# Fitting an antibody to a strand and helix of a CBS domain protein

The site on this CBS domain-containing protein from Oligoflexus posed a mixed chemical problem. A helix rich in acidic side chains lay beside strands bearing valine, leucine and methionine, so an antibody had to cover nonpolar surface while compensating charged and polar groups for the water it displaced.

Target sequence: MKISEMMTQETVLMSPETNIRTACEIMRDSDIGFIPVTDGEKILGAVTDRDIATRGIANGMNPDETPVQDVMSRDIVFIYEDQDELEAARLMQVKQIRRLVVLNRDKRLVGILSLCDLSSHARDHALAGEILESMLDHTDRPSTHQL

Starting antibody Fv: VH: QVQLPESGPRLVKPSETLSLTCSVSGESINGRFVFWTWIRQHPGKGLEWIGNIRRRGTTHYSPSLKTRLTISIDTSKNQFYLRLNSATAADTAVYYCARSGSPKKLIFEDDRAMDVWGQGTTVTVSS VL: DIVMTQSPLSLPVTPGEPASISCRSSQSLLGPDGYTGLDWYLQKPGQSPQLLIYLVSNRASGVPDRFSGSGSGTYFTLKISRVEAEDVGVYYCMQSRQRPYTFGQGTKVEIK

A model of the two together, with the target as the first chain:
Amino acid sequence: MKISEMMTQETVLMSPETNIRTACEIMRDSDIGFIPVTDGEKILGAVTDRDIATRGIANGMNPDETPVQDVMSRDIVFIYEDQDELEAARLMQVKQIRRLVVLNRDKRLVGILSLCDLSSHARDHALAGEILESMLDHTDRPSTHQL
Amino acid sequence: QVQLPESGPRLVKPSETLSLTCSVSGESINGRFVFWTWIRQHPGKGLEWIGNIRRRGTTHYSPSLKTRLTISIDTSKNQFYLRLNSATAADTAVYYCARSGSPKKLIFEDDRAMDVWGQGTTVTVSS
Amino acid sequence: DIVMTQSPLSLPVTPGEPASISCRSSQSLLGPDGYTGLDWYLQKPGQSPQLLIYLVSNRASGVPDRFSGSGSGTYFTLKISRVEAEDVGVYYCMQSRQRPYTFGQGTKVEIK
Repeated sequence: MKISEMMTQETVLMSPETNIRTACEIMRDSDIGFIPVTDGEKILGAVTDRDIATRGIANGMNPDETPVQDVMSRDIVFIYEDQDELEAARLMQVKQIRRLVVLNRDKRLVGILSLCDLSSHARDHALAGEILESMLDHTDRPSTHQL
Repeated sequence: QVQLPESGPRLVKPSETLSLTCSVSGESINGRFVFWTWIRQHPGKGLEWIGNIRRRGTTHYSPSLKTRLTISIDTSKNQFYLRLNSATAADTAVYYCARSGSPKKLIFEDDRAMDVWGQGTTVTVSS
Repeated sequence: DIVMTQSPLSLPVTPGEPASISCRSSQSLLGPDGYTGLDWYLQKPGQSPQLLIYLVSNRASGVPDRFSGSGSGTYFTLKISRVEAEDVGVYYCMQSRQRPYTFGQGTKVEIK
């Protein structure tokens, strides 16, 4: 199954100068917790509500003055919309991540692929079980704080 | 098809509150990626953006009106509202409500383009 | 506030001929997200404004391909390749680079 057939297409993009208060308002108003950050040409990173809480608020940053680029994750993992579910699964497993930014071949964002999207549409059997087991093993480690 | 009829008193006395309602039909006002917007058009002049609101109450106001302006939303009635306190003759205008943003994938701040407009309602501020 | 200036303010046209309207901003409309926030609206006589062009050059749904937008930075143009009688009305540019969003004064297009 191609990524384009299972990905989530409803998303919001954000400029790097957007302050974290505005980012939180968007997250609340749009019911989202993961927002890719772009300069209009490329994806610079992504910001989550967890990033804002753990890197912004916990460090005493002013929400009205702190841009998302100061708290965002810069290590974004991409996949192309014409790749398949097995490539997505391996990438999530190897990188220990729950979301991929989906691009078209012009390198424009076309969606987000979550572990939930993958598990809902994936062909079942051993591969799905292996991904879940890999993620459960890493979620037990005290050094990870990703939910 | 989405329609945005405006309603409210057509005559407002100076110093009173200008109050308008936009009734949204053909679409839920509770959209995750849309902004609900007020614009006005002064007699013999161009268009002025007043402000907007999202489904959970986040607002943005024109700085020139901010001290007198309240925009509110009631998702259960599928309506949003404009209240402008202390009306003066300068507030005489045709008032439009509009939808901005997209139900599809969006770039942040896609509250810019207003792709659906109401028919407008004329409000006169006079003794 | 960003000031938007349109030219001409009145544009008499002959059906079948091209028309062009320019819009100038007091500062660049290129945003930090890489998008240029310039939109065009048409207000036909007795009607509400309607969106024609967004983000400089994208036609809104249902807008004929005789309408095109171009420009960058502070200078923008709306072109009608072959004017039709239904194209009469007042054309407005609007900047959406920063709040408050602001409109040009309008260009009245009418059949001469």

All structures were computed, and each mutation's effect was inferred from a prediction model's assessment of the interface, with nothing measured. Antibody residues are marked heavy or light, and numbering runs sequentially along each chain. The baseline was the best design at the time.

## Round 1: heavy E109→Y

Heavy E109, in CDR-H3, began without a steady target contact. Tyrosine was predicted to impair binding severely. The model could not place the complex reliably, and the starting contacts offered no explanation.

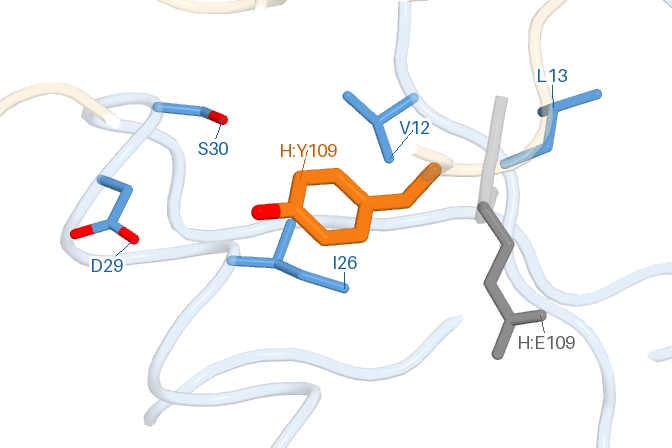
Heavy E109→Y near target V12, L13, I26, D29 and S30, with the old side chain gray, the new one orange and target residues blue. Each close-up shows one of several predicted models, with close polar atoms joined by dashes; the text goes by what most predictions agree on, which may be fewer bonds.

## Round 2: heavy L106→I + heavy I107→V + light D33→E

In CDR-H3, heavy L106 grazed target T11, V12 and L13, and heavy I107 grazed target L13. Light D33, in CDR-L1, shared a backbone hydrogen bond with target G40. Predicted affinity increased, and all three mutations were kept.

Heavy I106 packed against target T11, L13, L109 and V110. Heavy V107 lay against target V12 and formed backbone hydrogen bonds with target T11 and L13, while heavy K105 reached target E10. Light E33 kept the bond to target G40 and added one to target R108. The loop probably paired better with the target strand, although no single mutation could be credited.

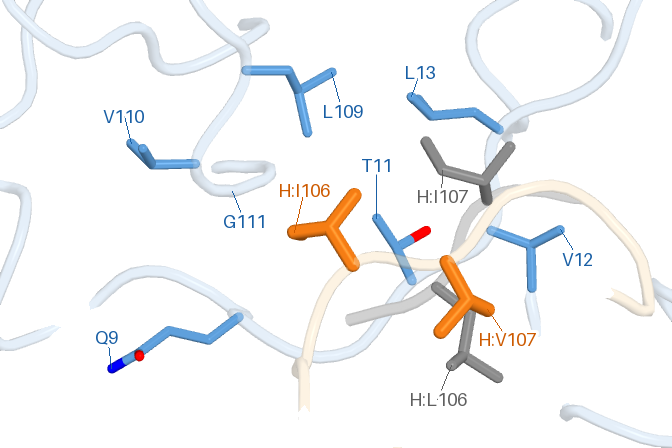
Heavy L106→I + heavy I107→V beside target T11, V12, L13, L109 and V110.

## Round 3: heavy G101→K

Heavy G101, in CDR-H3, had no persistent partner on the target. With lysine, the design was more likely to bind, by the model, and became the baseline. Lysine made no steady contact either, leaving the gain unexplained.

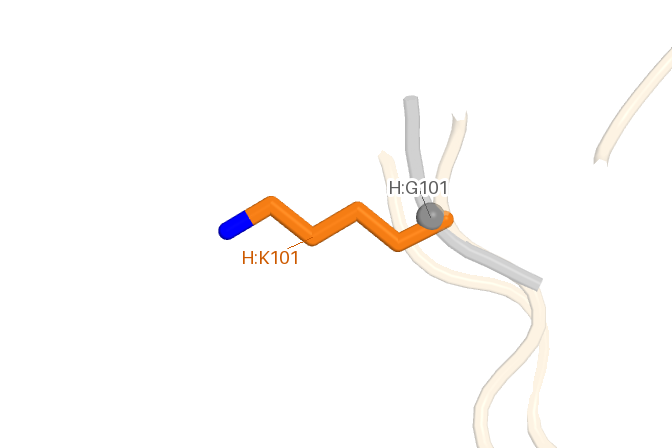
Heavy G101→K, with no target residue near enough to draw.

## Round 4: heavy E109→Y

By now heavy E109 shared a backbone hydrogen bond with target L13, hydrogen-bonded to target T18, and packed against target T18 and I26. Predicted binding was weaker with tyrosine, so glutamate stayed.

Tyrosine preserved the backbone bond and touched target T22 and I26, but lost target T18. That loss may have mattered here, though it could not explain round 1.

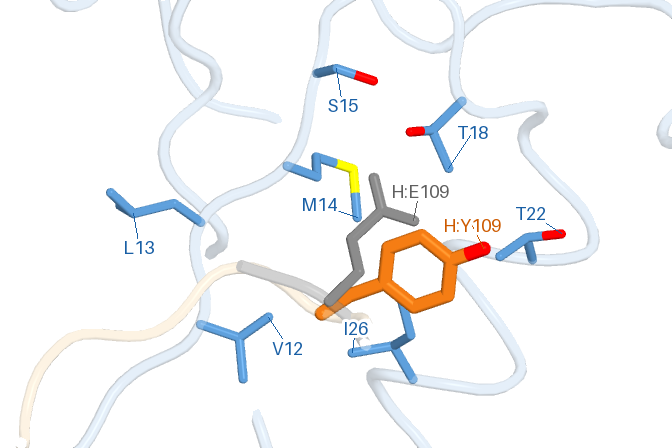
Heavy E109→Y among target L13, T18, T22 and I26.

## Round 5: heavy G57→E + light P32→N + light Y35→W

Heavy G57, in CDR-H2, brushed target D29. In CDR-L1, light P32 skimmed target S15, T38, D39 and G40, while light Y35 had no stable contact. Predicted affinity fell sharply, and the set was discarded.

Light N32 met target E17, but neither other new residue engaged. Heavy R55 and R56 gained salt bridges to target D31, while heavy T58 lost target E25. An added carboxylate near the acidic helix may have hurt, but its effect was not isolated.

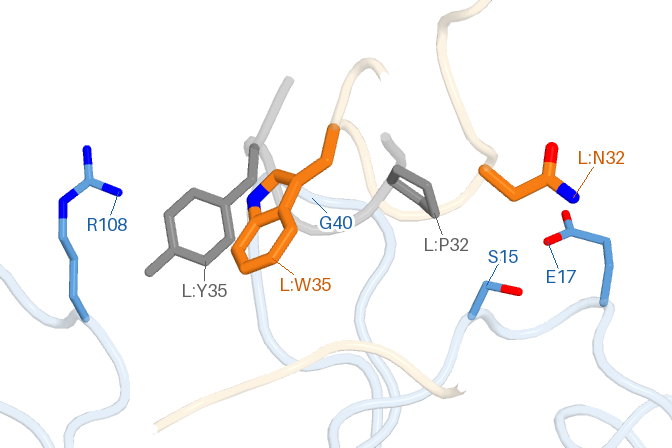
Light P32→N + light Y35→W with target S15, E17, G40 and R108.

## Round 6: heavy T58→E

Heavy T58, in CDR-H2, rested against target E25 and hydrogen-bonded to target R28 and D29. Glutamate made the design far less likely to bind, by the model, and was dropped. No dependable arrangement emerged. A longer, negative side chain plausibly fitted poorly beside two target acids.

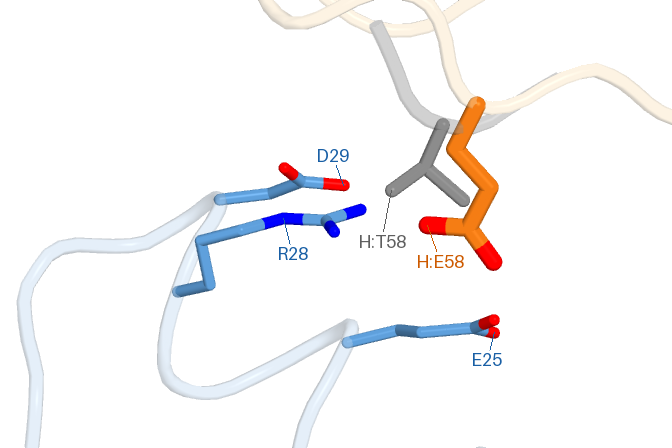
Heavy T58→E beside target E25, R28 and D29.

## Round 7: heavy T58→N

Asparagine next replaced the same threonine facing target E25, R28 and D29. Predicted binding was much weaker, and the baseline held.

Asparagine only brushed those residues, and new salt bridges from heavy R55 and R56 to target D31 did not compensate. Since asparagine is neutral, charge alone seemed insufficient to explain this position, and threonine's shape and hydroxyl placement probably mattered.

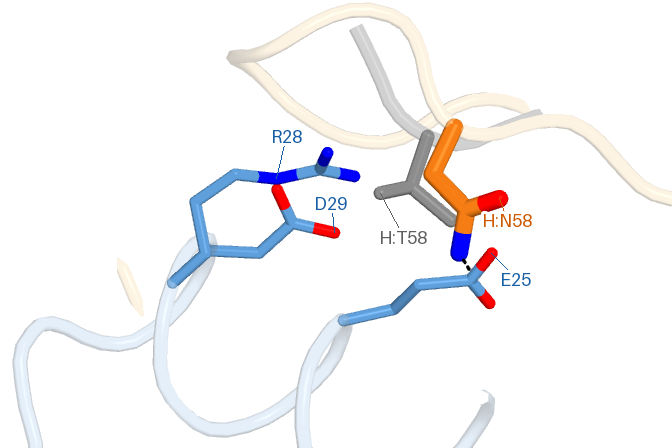
Heavy T58→N facing target E25, R28 and D29.

## Round 8: heavy R32→Y

Heavy R32, in CDR-H1, packed against target S30 and D31. Its backbone hydrogen-bonded to target S30, and its side chain bonded to that serine's backbone. Tyrosine was predicted to diminish binding greatly and was not kept. The model found no convincing docking, perhaps because a rigid ring could not reproduce arginine's flexible reach.

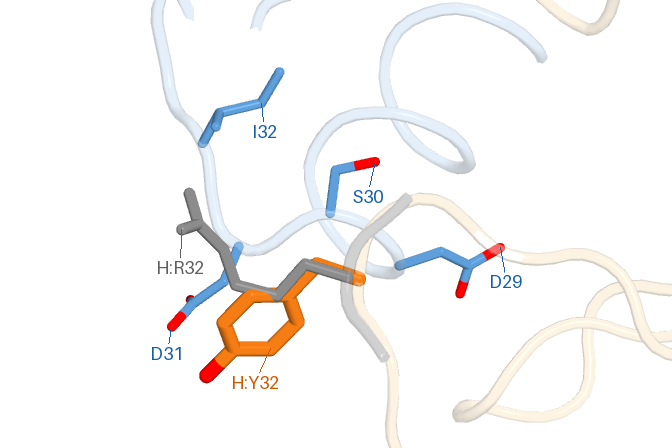
Heavy R32→Y near target D29, S30, D31 and I32.

## Round 9: heavy T58→D

Heavy T58, still contacting target E25, R28 and D29, was changed to aspartate. Predicted affinity decreased steeply, so threonine remained.

Aspartate formed a salt bridge with target R28, and heavy R55 and R56 bridged to target D31, yet heavy R32 and R54 each lost a hydrogen bond to target S30. The new ion pairs apparently could not replace the fit that threonine supported.

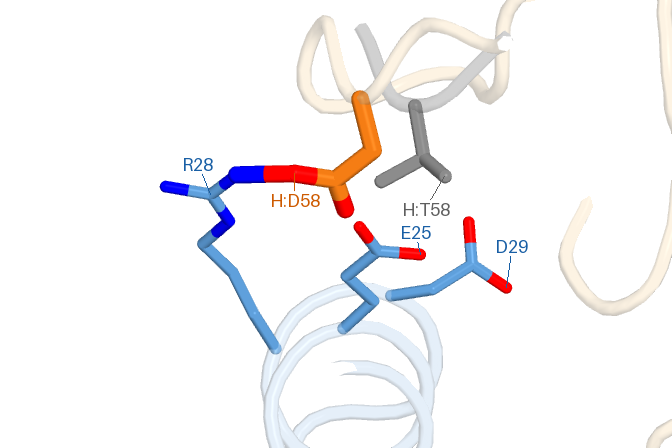
Heavy T58→D alongside target E25, R28 and D29.

## Round 10: heavy R32→H

Histidine took the place of heavy R32 against target S30 and D31. By the model, this variant was much less likely to bind, and it was set aside.

The packing and the bond from the antibody backbone survived, but the side-chain bond to the backbone of target S30 vanished. As with tyrosine, arginine's long, positive hydrogen-bond donor was probably missed.

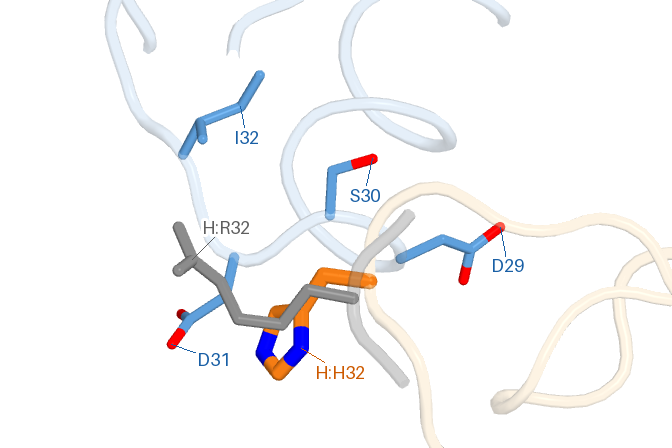
Heavy R32→H with target D29, S30, D31 and I32.

## Round 11: light P32→V

Light P32 made only glancing contact with target S15, T38, D39 and G40. Valine was predicted to boost binding and joined the baseline.

It settled against target T38 and G40, suggesting that a small branched side chain filled this edge better. Elsewhere, heavy R55 gained packing with target D29, and heavy E109 lost it with target I26.

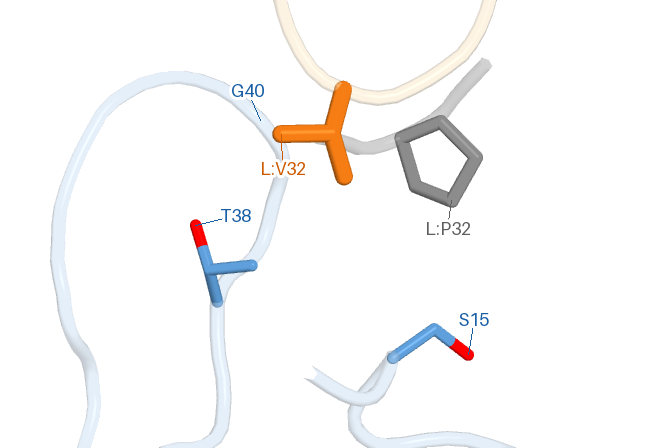
Light P32→V beside target S15, T38 and G40.

## Round 12: heavy R56→Q

Heavy R56, in CDR-H2, lay along target R28 and D29 and formed a salt bridge with target D31. Glutamine brought a large decrease in predicted affinity and was rejected. The modelled placement became uncertain, plausibly because a neutral amide could not supply the charge pairing.

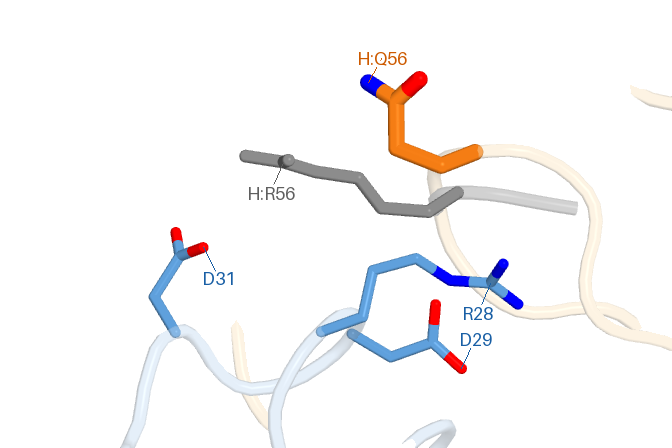
Heavy R56→Q, laid onto the baseline pose, with target R28, D29 and D31.

## Round 13: heavy R54→K + heavy F108→Y + light V32→L

Heavy R54 touched target D29 and hydrogen-bonded to target S30. Heavy F108 covered target L13, M14 and S15, and light V32 met target T38 and G40. Together the mutations were predicted to impair binding, and none was retained.

Heavy K54 kept arginine's contacts, and light L32 shifted to target M14, S15 and T38. Heavy Y108 made only marginal contact, while heavy E109 lost its hold on target M14 and S15. A loosened CDR-H3 was a plausible cause, though the mutations were not separated.

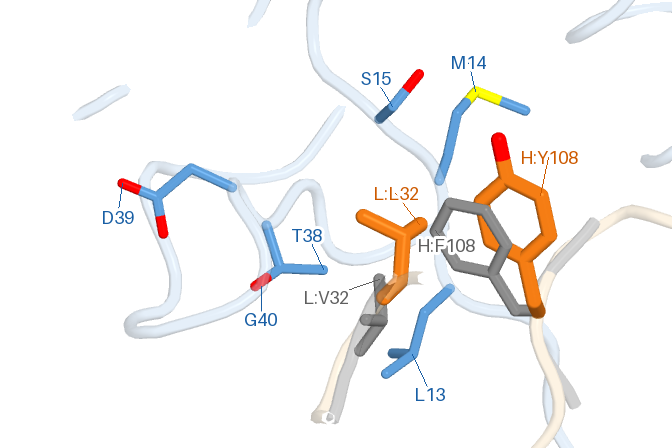
Light V32→L + heavy F108→Y near target L13, M14, S15, T38 and G40.

## Round 14: heavy F33→Q

Heavy F33, in CDR-H1, spanned target E10, T11, V12 and S30. Predicted binding was far weaker with glutamine, so phenylalanine stayed. No reliable complex was obtained, and the ring had likely provided a broad packing surface between strand and helix that an amide lacked.

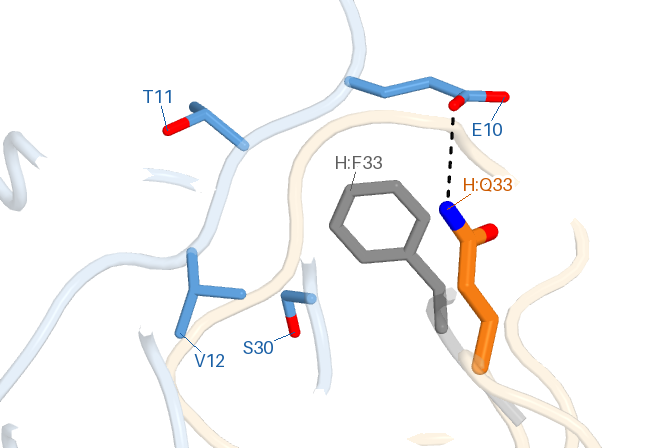
Heavy F33→Q among target E10, T11, V12 and S30.

## Round 15: light Y35→L

In this baseline, light Y35 just reached target L13. Leucine lowered predicted affinity and was not adopted. It had no steady contact, and light V32 lost its packing with target T38 and G40, so tyrosine may have helped position CDR-L1.

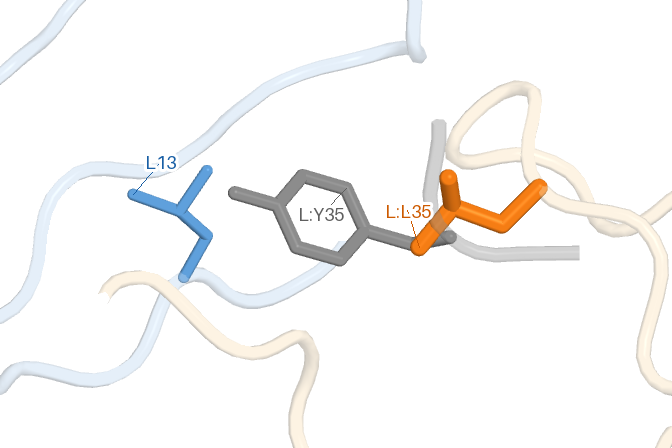
Light Y35→L near target L13.

## Round 16: heavy R32→Q + heavy R56→Y + heavy T58→Q

Heavy R32 held target S30 and D31, heavy R56 engaged target R28, D29 and D31, and heavy T58 met target E25, R28 and D29. The combination was far less likely to bind, by the model, and the baseline stood.

Its docking was unresolved. Removing several polar contacts around the helix was the probable cause, with each mutation's share unknown.

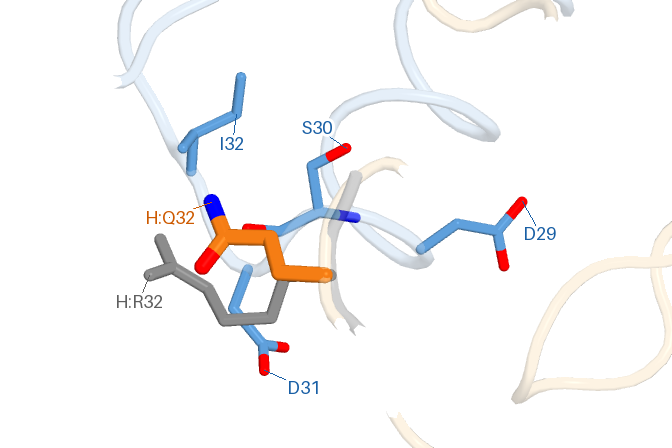
Heavy R32→Q, laid onto the baseline pose, with target D29, S30, D31 and I32.

## Round 17: heavy R56→E

This mutation reversed the charge of heavy R56, the salt-bridge partner of target D31. It was predicted to diminish binding drastically, and arginine was retained. The model settled on no trustworthy geometry. Repulsion from target D29 and D31 was plausible, although the glutamine result suggested that losing arginine was costly enough.

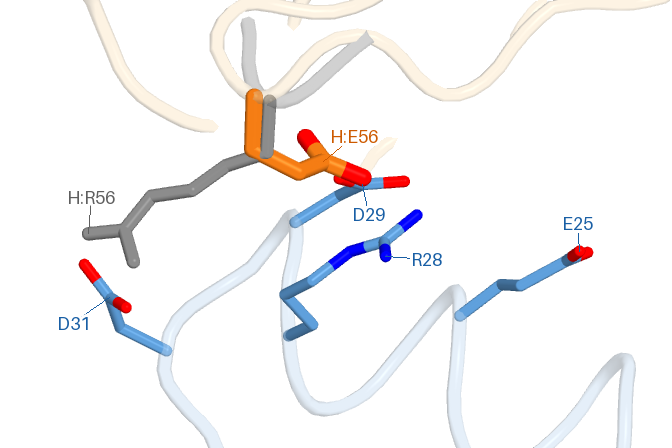
Heavy R56→E, laid onto the baseline pose, with target E25, R28, D29 and D31.

## The resulting design and the target's preferences

The best design came from round 11 and carried heavy G101→K + heavy L106→I + heavy I107→V + light P32→V + light D33→E. Its predicted binding was much stronger than the starting antibody's, and its interface was modelled with confidence.

Final sequence: VH: QVQLPESGPRLVKPSETLSLTCSVSGESINGRFVFWTWIRQHPGKGLEWIGNIRRRGTTHYSPSLKTRLTISIDTSKNQFYLRLNSATAADTAVYYCARSKSPKKIVFEDDRAMDVWGQGTTVTVSS VL: DIVMTQSPLSLPVTPGEPASISCRSSQSLLGVEGYTGLDWYLQKPGQSPQLLIYLVSNRASGVPDRFSGSGSGTYFTLKISRVEAEDVGVYYCMQSRQRPYTFGQGTKVEIK

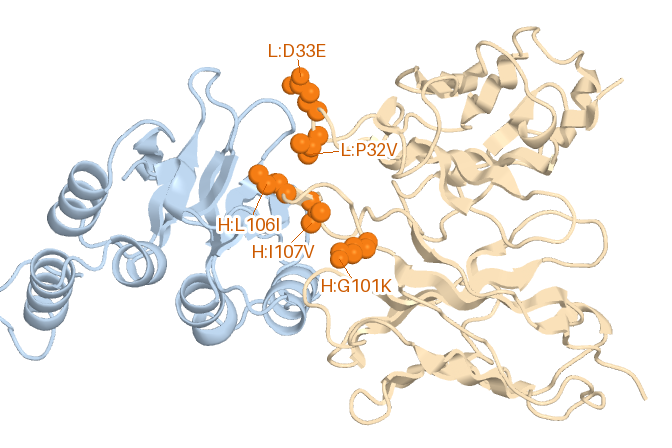
The whole final complex, with the target pale blue, the antibody pale orange and side chains that differ from the start as orange spheres.

Around the acidic helix, the predictions favored long, positive hydrogen-bond donors, especially arginine at heavy 32 and 56, with heavy R54 and R55 alongside. Heavy 58 was best as a compact threonine, and heavy 33 as an aromatic ring spanning helix and strand.

Along the target strand, they favored CDR-H3 backbone pairing with target T11 and L13, nonpolar packing from heavy I106, V107 and F108, and glutamate over tyrosine at heavy 109. At the edge, valine suited light 32 and tyrosine suited light 35. Heavy K101 helped without a steady contact, whereas light E33 was only tested in combination.

The predictions argued against replacing heavy R32, R56 or F33, or putting acids or amides at heavy 58. They also cautioned against judging a design by added salt bridges, which appeared in several variants with much weaker predicted binding.